Antibody Fv design against a mycobacterial DUF3562 protein

The target was a DUF3562 domain-containing protein from Mycobacteriaceae: MAAKTEEQVFTEIETRLTAKFADLPPARVTTVIDGARQQFAGSPIRDFVPLLVERRAEQELARLLADDAAR

The starting Fv: VH: EVQLVQSGAEVKKPGSSVKVSCKASGGSFSKHLISWVRQAPGQGLEWMGVINARYDIINYAQKFQGRVTITADESTSTAYMELSSLRSEDTAVYYCARDLPYSESFGFLYWGQGTLVTVSS VL: NFMLTQPHSVSESPGKTVTISCTRSSGDIGSNSVQWYQQRPGSAPTTVIYENNKRPSGVPDRFSGSIDSSSNSASLTISGLKTEDEADYYCQSYDDSVPDYVFGGGTKLTVL

Predicted complex (target, then binder):
């Protein structure tokens, strides 16, 4: 019985956020997630990193979607 | 509106266990950390542990390691804290608290109403 | 591995301003955000400041928070004091070296 790998966890995050932000290009969603992962790459609290990445990425994607709507 | 509603007060004998529930409403349960914090009569706040079931996050304060078990059920949006081998000094109000939304900070924005657990012979 | 130290009590008259300090014993106060909780007698805590200086919805702007690197401390400032502000106040931060949520010992505010 194996626990989820870090890669499996981030694949799940990408799937959820791509679905939630379907009005944005999937590549933009991936880019935002990768940026958040890089931001937390040095975090000493490794268990919390996936939660923090999803939160940061979701916040940024919401901002991008709102900016697109304002054009 | 986020609300955290806890189970009712309990009176327990030394050596037994207590399990307190915390039902969350008004938000996405799976995206948040739920902590348990207790307060003995006339004393300050004391963190016991934290959970997030989506990411399998479970951390306990060193003082409670081995006696506390924190679980969560995403389908009912309910967190649980079980404290075993109860002693009189475990008499306290036990709070659940939910973390800060959209934040990388570790703190609490919403608190349950508290559950009084009295341990007496 | 750090402690947060608060004064045991403070008092001030209605309409005045009070500042409650929260000093971190080791490491930089700026390493993790500071939260402030208000607890009225017989009630659950409520959050009045998060992320050093932000107010949750419904918290009046007379509550403000700040951090000071030189004294390694955080402060909660309450201006225009009201009798309803009489409560215990706790600061809190996170110790990522343990990990642990760290509370200050609490400060009883009396409004005379």
């Amino acid at each position: 019985m194996a626990a989820k790998t870090e890669e499996q966890v981030f694949t799940e995050i990408e799937t959820r956020l791509t679905a939630k932000f379907a009005d944005l290009p999937p590549a933009r969603v991936t880019t935002v997630i990768d940026g958040a992962r890089q931001q937390f790459a040095g975090s000493p609290i490794r268990d919390f990193v996936p939660l923090l990445v999803e939160r940061r990425a979701e916040q940024e994607l919401a901002r991008l979607l709102a900016d697109d709507a304002a054009r | 509106e986020v609300q955290l509603v806890q189970s009712g007060a309990e009176v327990k004998k030394p050596g037994s266990s207590v399990k307190v529930s915390c039902k969350a409403s008004g938000g996405s349960f799976s995206k948040h950390l739920i902590s348990w914090v207790r307060q003995a009569p006339g004393q300050g706040l004391e963190w016991m542990g934290v959970i997030n079931a989506r990411y399998d996050i479970i951390n306990y304060a060193q003082k409670f390691q081995g006696r506390v078990t924190i679980t969560a059920d995403e389908s009912t949006s309910t967190a649980y804290m079980e404290l075993s081998s109860l002693r009189s000094e475990d008499t306290a109000v036990y709070y659940c608290a939910r973390d800060l939304p959209y934040s990388e900070s570790f703190g609490f924005l919403y608190w349950g109403q508290g559950t009084l657990v009295t341990v007496s012979s | 591995n750090f402690m947060l130290t608060q004064p045991h009590s403070v008092s001030e008259s209605p309409g005045k301003t009070v500042t409650i300090s929260c000093t971190r014993s080791s490491g930089d106060i700026g390493s993790n955000s500071v939260q402030w909780y208000q607890q009225r007698p017989g009630s659950a805590p409520t959050t009045v400041i998060y992320e050093n200086n932000k107010r949750p919805s419904g918290v009046p702007d007379r509550f403000s928070g700040s951090i000071d690197s030189s004294s390694n401390s955080a402060s909660l400032t309450i201006s225009g004091l009201k009798t309803e502000d009489e409560a215990d106040y706790y600061c809190q931060s996170y110790d990522d070296s343990v990990p642990d949520y760290v509370f200050g010992g609490g400060t009883k505010l009396t409004v005379l």

The site was mostly helical, with a hydrophobic patch (target Ile45, Phe48, Leu51, Leu52) beside a charged stretch (target Glu54, Arg55, Arg56, Glu58). Numbering is sequential along each chain. All structures and outcomes were computed, and none was measured.

1. Phenylalanine in place of light-chain Tyr94, with serine in place of light-chain Asp96, seemed to help predicted binding. Position 94 still rested against target Ile45, while the serine only grazed target Pro44 and Ile45, where the aspartate had packed. Shedding a hydroxyl and a charge may have suited this nonpolar loop. The variant became the incumbent, the best design so far.

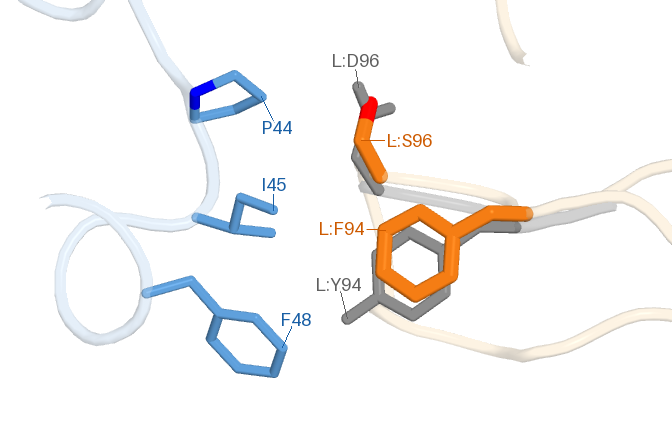
Light-chain Tyr94 to phenylalanine and Asp96 to serine, old side chains gray and new orange, with target Pro44, Ile45 and Phe48 in blue. These views use one predicted model apiece and draw its polar contacts as dashes; the text follows the consensus of the predictions, so the two can differ.

2. The short version for tyrosine in place of heavy-chain Arg54 and lysine in place of heavy-chain Asn59: worse predicted binding. Tyrosine replaced a like-charge approach to target Arg16 with a hydrogen bond but gave up a salt bridge to target Glu54. New bridges, from heavy-chain Lys59 to target Asp47 and heavy-chain Lys31 to target Glu54, apparently did not compensate. The incumbent stayed.

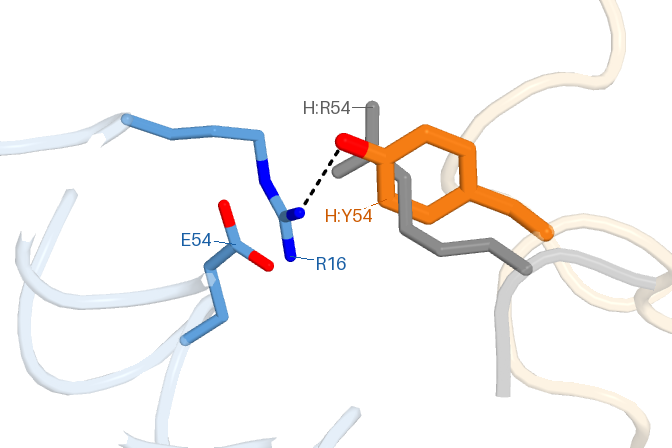
Tyrosine in place of heavy-chain Arg54, with target Arg16 and Glu54.

3. With glutamine in place of heavy-chain Ser105 and threonine in place of light-chain Gly30, modelled engagement was better than the incumbent's. Neither position held a steady target contact before or after. The benefit was perhaps indirect: heavy-chain Arg54 gained a backbone hydrogen bond with target Lys4, and heavy-chain Glu104 settled against target Leu52. Both mutations were kept.

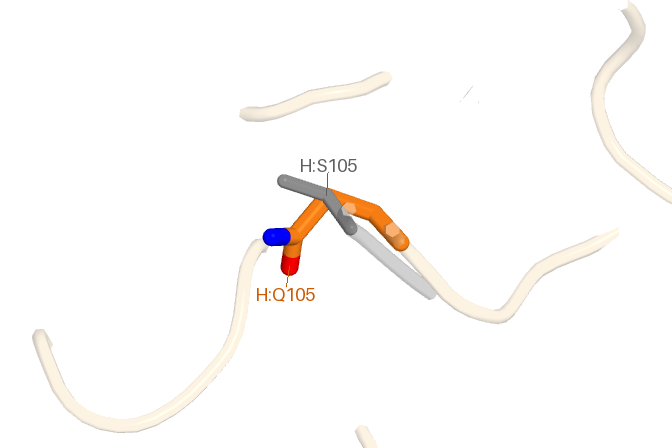
Glutamine in place of heavy-chain Ser105, with no target residue near enough to draw.

4. Predicted binding strength with tyrosine in place of light-chain Phe94 and phenylalanine in place of light-chain Tyr101 was far lower than the incumbent's. Position 94 added contact with target Phe48, while position 101 lost its faint touch there. The cost may have arisen elsewhere, as heavy-chain Arg54 and Asp56 lost hydrogen bonds to target Lys4 and heavy-chain Glu104 left target Leu52. The pair was dropped.

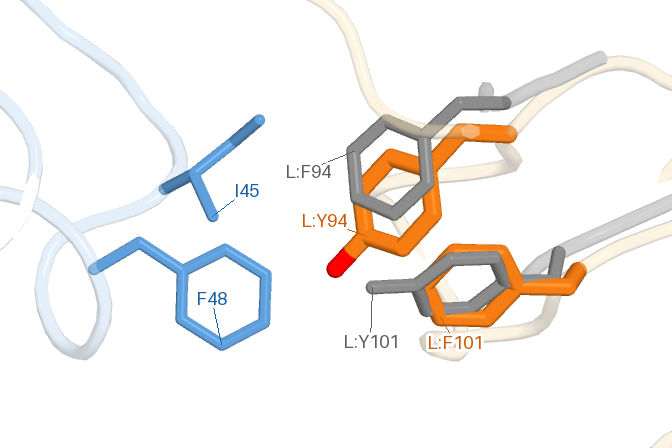
Light-chain Phe94 to tyrosine and Tyr101 to phenylalanine, with target Ile45 and Phe48.

5. Leucine in place of heavy-chain Phe106 was evaluated, giving a far looser predicted binder. The ring had spanned target Ile45, Phe48 and Leu52; leucine reached only Phe48, and the same Lys4 and Leu52 contacts vanished as in step 4. Leucine was probably too small to cover the patch, and it was discarded.

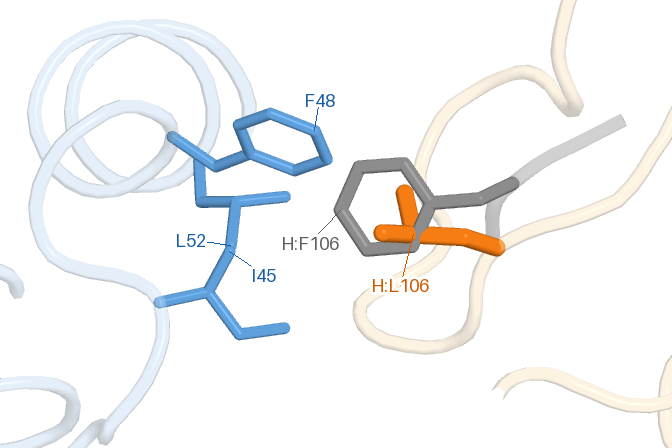
Leucine in place of heavy-chain Phe106, with target Ile45, Phe48 and Leu52.

6. Isoleucine in place of heavy-chain Glu104, with tyrosine in place of light-chain Phe94 and phenylalanine in place of light-chain Tyr101, greatly weakened the modelled interaction. Isoleucine met target Phe40 but forfeited the salt bridge to target Arg56 and contact with target Leu52. The light-chain pair had already fared badly, so the isoleucine's share was unclear. None was kept.

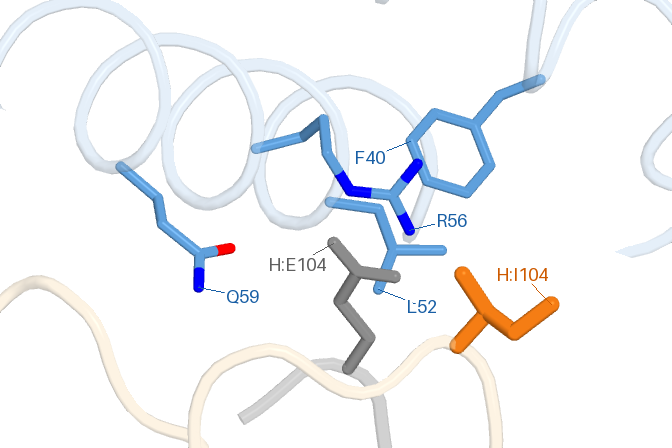
Isoleucine in place of heavy-chain Glu104, with target Phe40, Leu52 and Arg56.

7. Glutamate in place of heavy-chain Asp56 and aspartate in place of heavy-chain Ser103 seemed to hurt predicted binding badly. The original aspartate had hydrogen-bonded to the backbone of target Lys4, and the serine had made a backbone hydrogen bond with target Arg55. The variant could not be placed reliably, leaving the cause unknown. The incumbent stood.

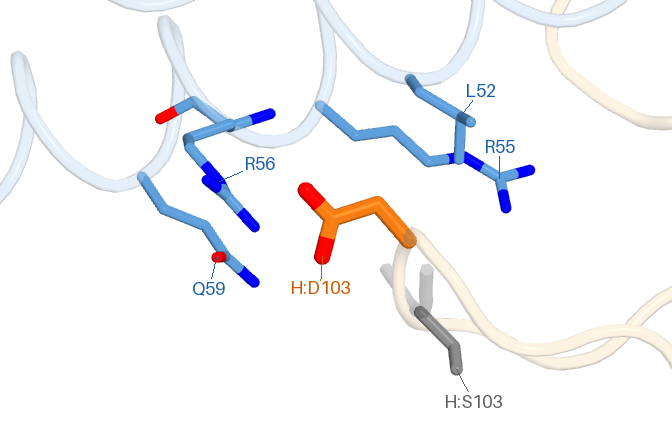
Aspartate in place of heavy-chain Ser103, overlaid on the earlier pose, with target Leu52, Arg55 and Arg56.

8. In short, alanine in place of heavy-chain Asp56 gave better predicted binding. Alanine lost the hydrogen bond to target Lys4, only brushing that residue and target Val9, and heavy-chain Arg54 lost its salt bridge to target Glu54. These losses did not explain the gain. The alanine was carried forward.

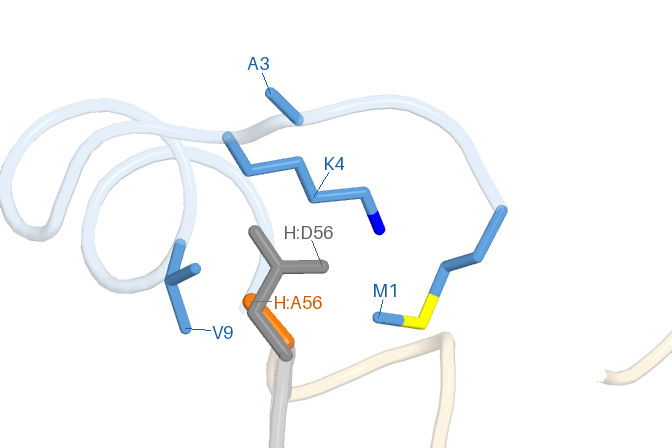
Alanine in place of heavy-chain Asp56, with target Met1, Lys4 and Val9.

9. With arginine in place of Lys31, leucine in place of Ala53 and leucine in place of Ile58, all heavy-chain, predicted engagement surpassed the incumbent's. Arginine kept a backbone hydrogen bond with target Arg55, bridged to target Glu58 and avoided the lysine's closeness to target Lys20, plausibly a better charge match. Heavy-chain Leu53 gained a backbone hydrogen bond with target Lys4, position 58 left target Met1, and heavy-chain Val50 met target Phe48. All three were kept, their separate shares unresolved.

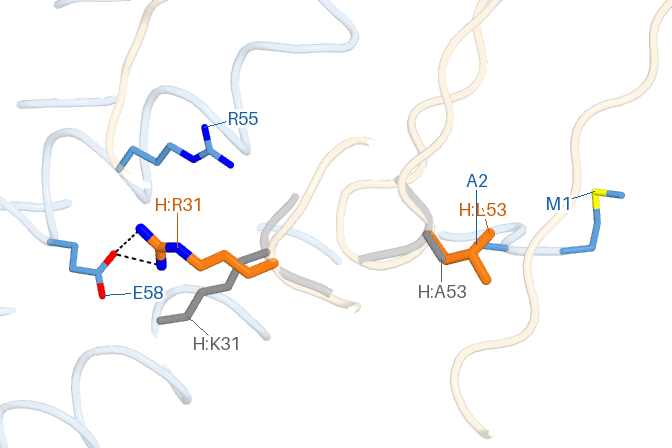
Heavy-chain Lys31 to arginine and Ala53 to leucine, with target Met1, Arg55 and Glu58.

10. Computed binding strength with leucine in place of heavy-chain Phe106, now on the updated incumbent, was far lower. Contact again shrank to target Phe48 alone. No losses appeared elsewhere this time, pointing more directly to the ring's coverage. Phenylalanine stayed.

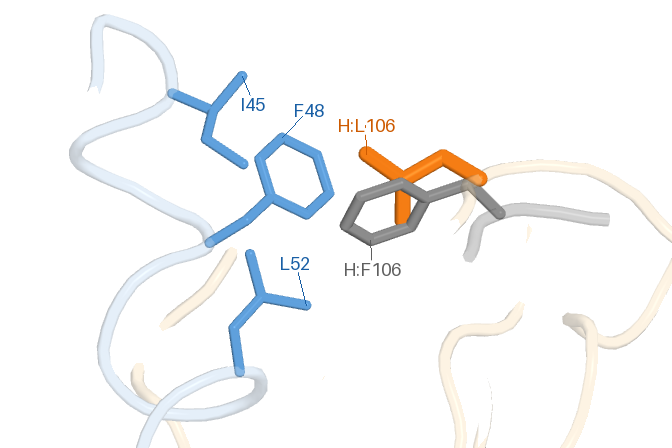
Leucine in place of heavy-chain Phe106, beside target Ile45, Phe48 and Leu52.

11. Asparagine in place of heavy-chain Tyr55 came next, and the result was a far looser predicted binder. Tyrosine had nestled against target Ile13, Pro50 and Leu51 while hydrogen-bonding to target Glu54. No reliable pose emerged for the variant, but a short amide presumably could not do both jobs. It was dropped.

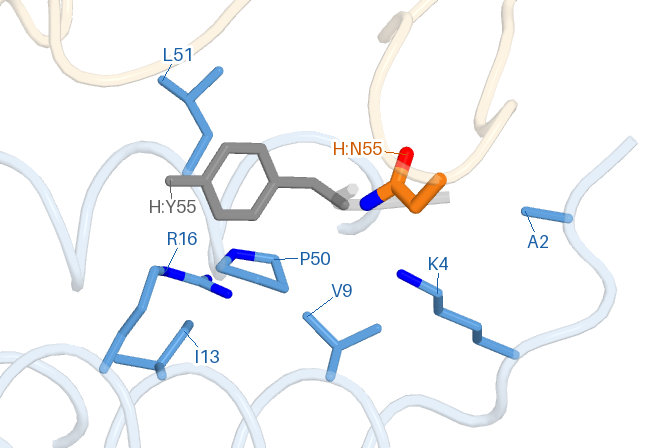
Asparagine in place of heavy-chain Tyr55, overlaid on the earlier pose, with target Ile13, Pro50 and Leu51.

12. The thing to know about glycine in place of both heavy-chain Tyr55 and Tyr102 was that it sharply weakened the predicted interaction. The binding geometry was again uncertain. Position 102 had only grazed target Arg55, so step 11 made position 55 the likelier cause, though glycines can also loosen loops. Both tyrosines stayed.

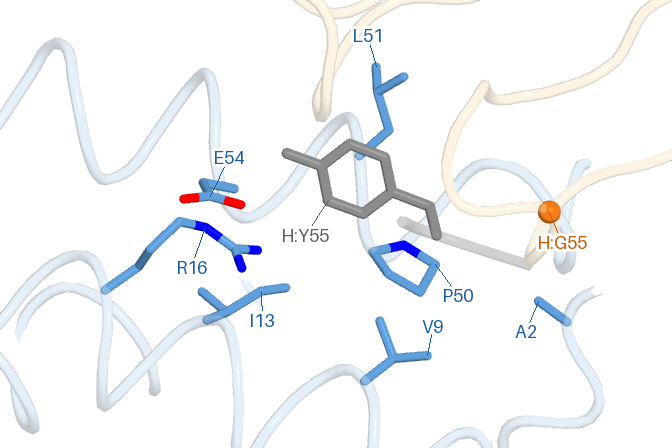
Glycine in place of heavy-chain Tyr55, overlaid on the earlier pose, with target Ile13, Leu51 and Glu54.

13. Proline in place of heavy-chain Asn59 seemed to hurt predicted binding. Contact with target Phe48 survived, but the hydrogen bond to target Asp47, which proline cannot donate, did not. That loss or backbone strain may have been responsible. The incumbent was unchanged.

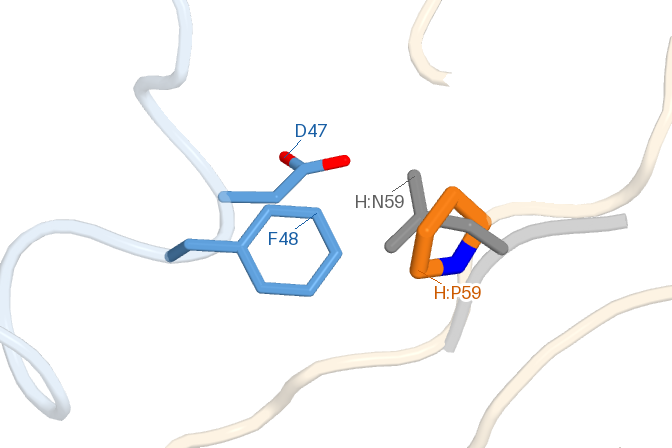
Proline in place of heavy-chain Asn59, with target Asp47 and Phe48.

14. The short version for lysine in place of heavy-chain Arg31 and asparagine in place of heavy-chain Leu100: far worse predicted binding. Both backbone hydrogen bonds with target Arg55 and the bridge to target Glu58 persisted. Lysine again approached the like-charged target Lys20, but the contacts hardly explained so large a fall. Neither mutation was kept.

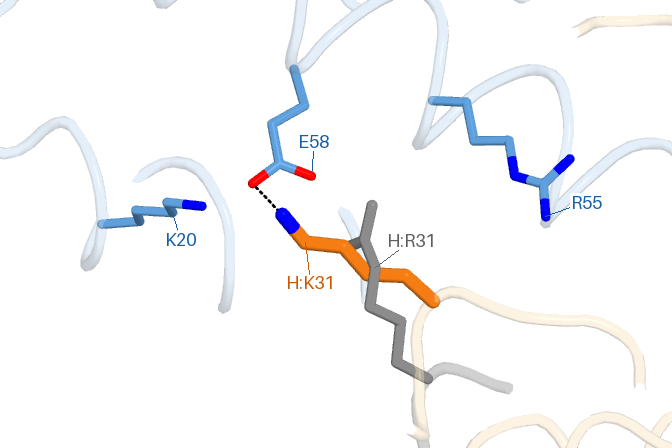
Lysine in place of heavy-chain Arg31, with target Lys20, Arg55 and Glu58.

15. With phenylalanine in place of heavy-chain Leu53 and tryptophan in place of heavy-chain Leu100, modelled engagement was far worse than the incumbent's. Phenylalanine lay against target Met1 and tryptophan just skimmed target Arg55. Both positions lost their backbone hydrogen bonds, to target Lys4 and Arg55 respectively, perhaps because the added bulk displaced the loops. The leucines stayed.

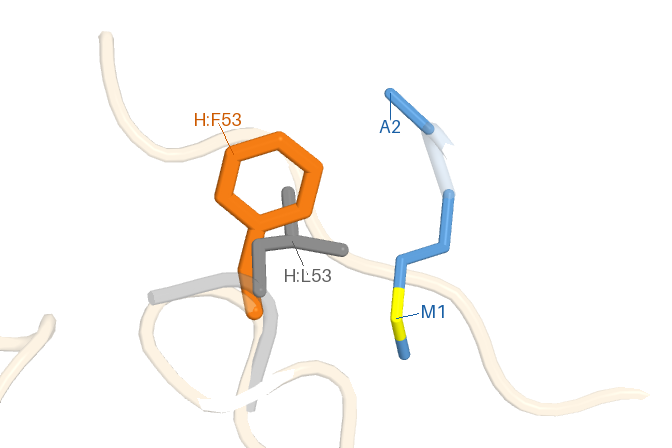
Phenylalanine in place of heavy-chain Leu53, with target Met1 and Ala2.

The best design came from step 9 and also carried the mutations of steps 1, 3 and 8. It was predicted to bind far better than the start, with a confidently modelled interface: VH: EVQLVQSGAEVKKPGSSVKVSCKASGGSFSRHLISWVRQAPGQGLEWMGVINLRYAILNYAQKFQGRVTITADESTSTAYMELSSLRSEDTAVYYCARDLPYSEQFGFLYWGQGTLVTVSS VL: NFMLTQPHSVSESPGKTVTISCTRSSGDITSNSVQWYQQRPGSAPTTVIYENNKRPSGVPDRFSGSIDSSSNSASLTISGLKTEDEADYYCQSFDSSVPDYVFGGGTKLTVL

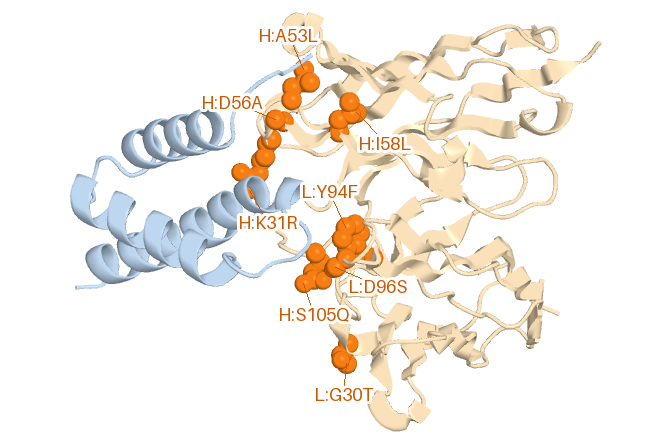
The final complex, target pale blue and binder pale orange, with mutated side chains as orange spheres.

The predictions favored aromatic side chains on the target's hydrophobic surface: heavy-chain Phe106 across target Ile45, Phe48 and Leu52, and heavy-chain Tyr55 against target Ile13, Pro50 and Leu51 with a hydrogen bond to Glu54. They also preferred heavy-chain Asn59, bonded to target Asp47, over proline, and alanine over aspartate at heavy-chain 56. Grouped mutations gave less direct support to heavy-chain Arg31 and Glu104 opposite target Glu58 and Arg56, leucines at heavy-chain 53 and 100, and uncharged light-chain Phe94 and Ser96 beside target Ile45. The clearest thing to avoid was replacing the ring at heavy-chain 55 or 106 with a smaller side chain.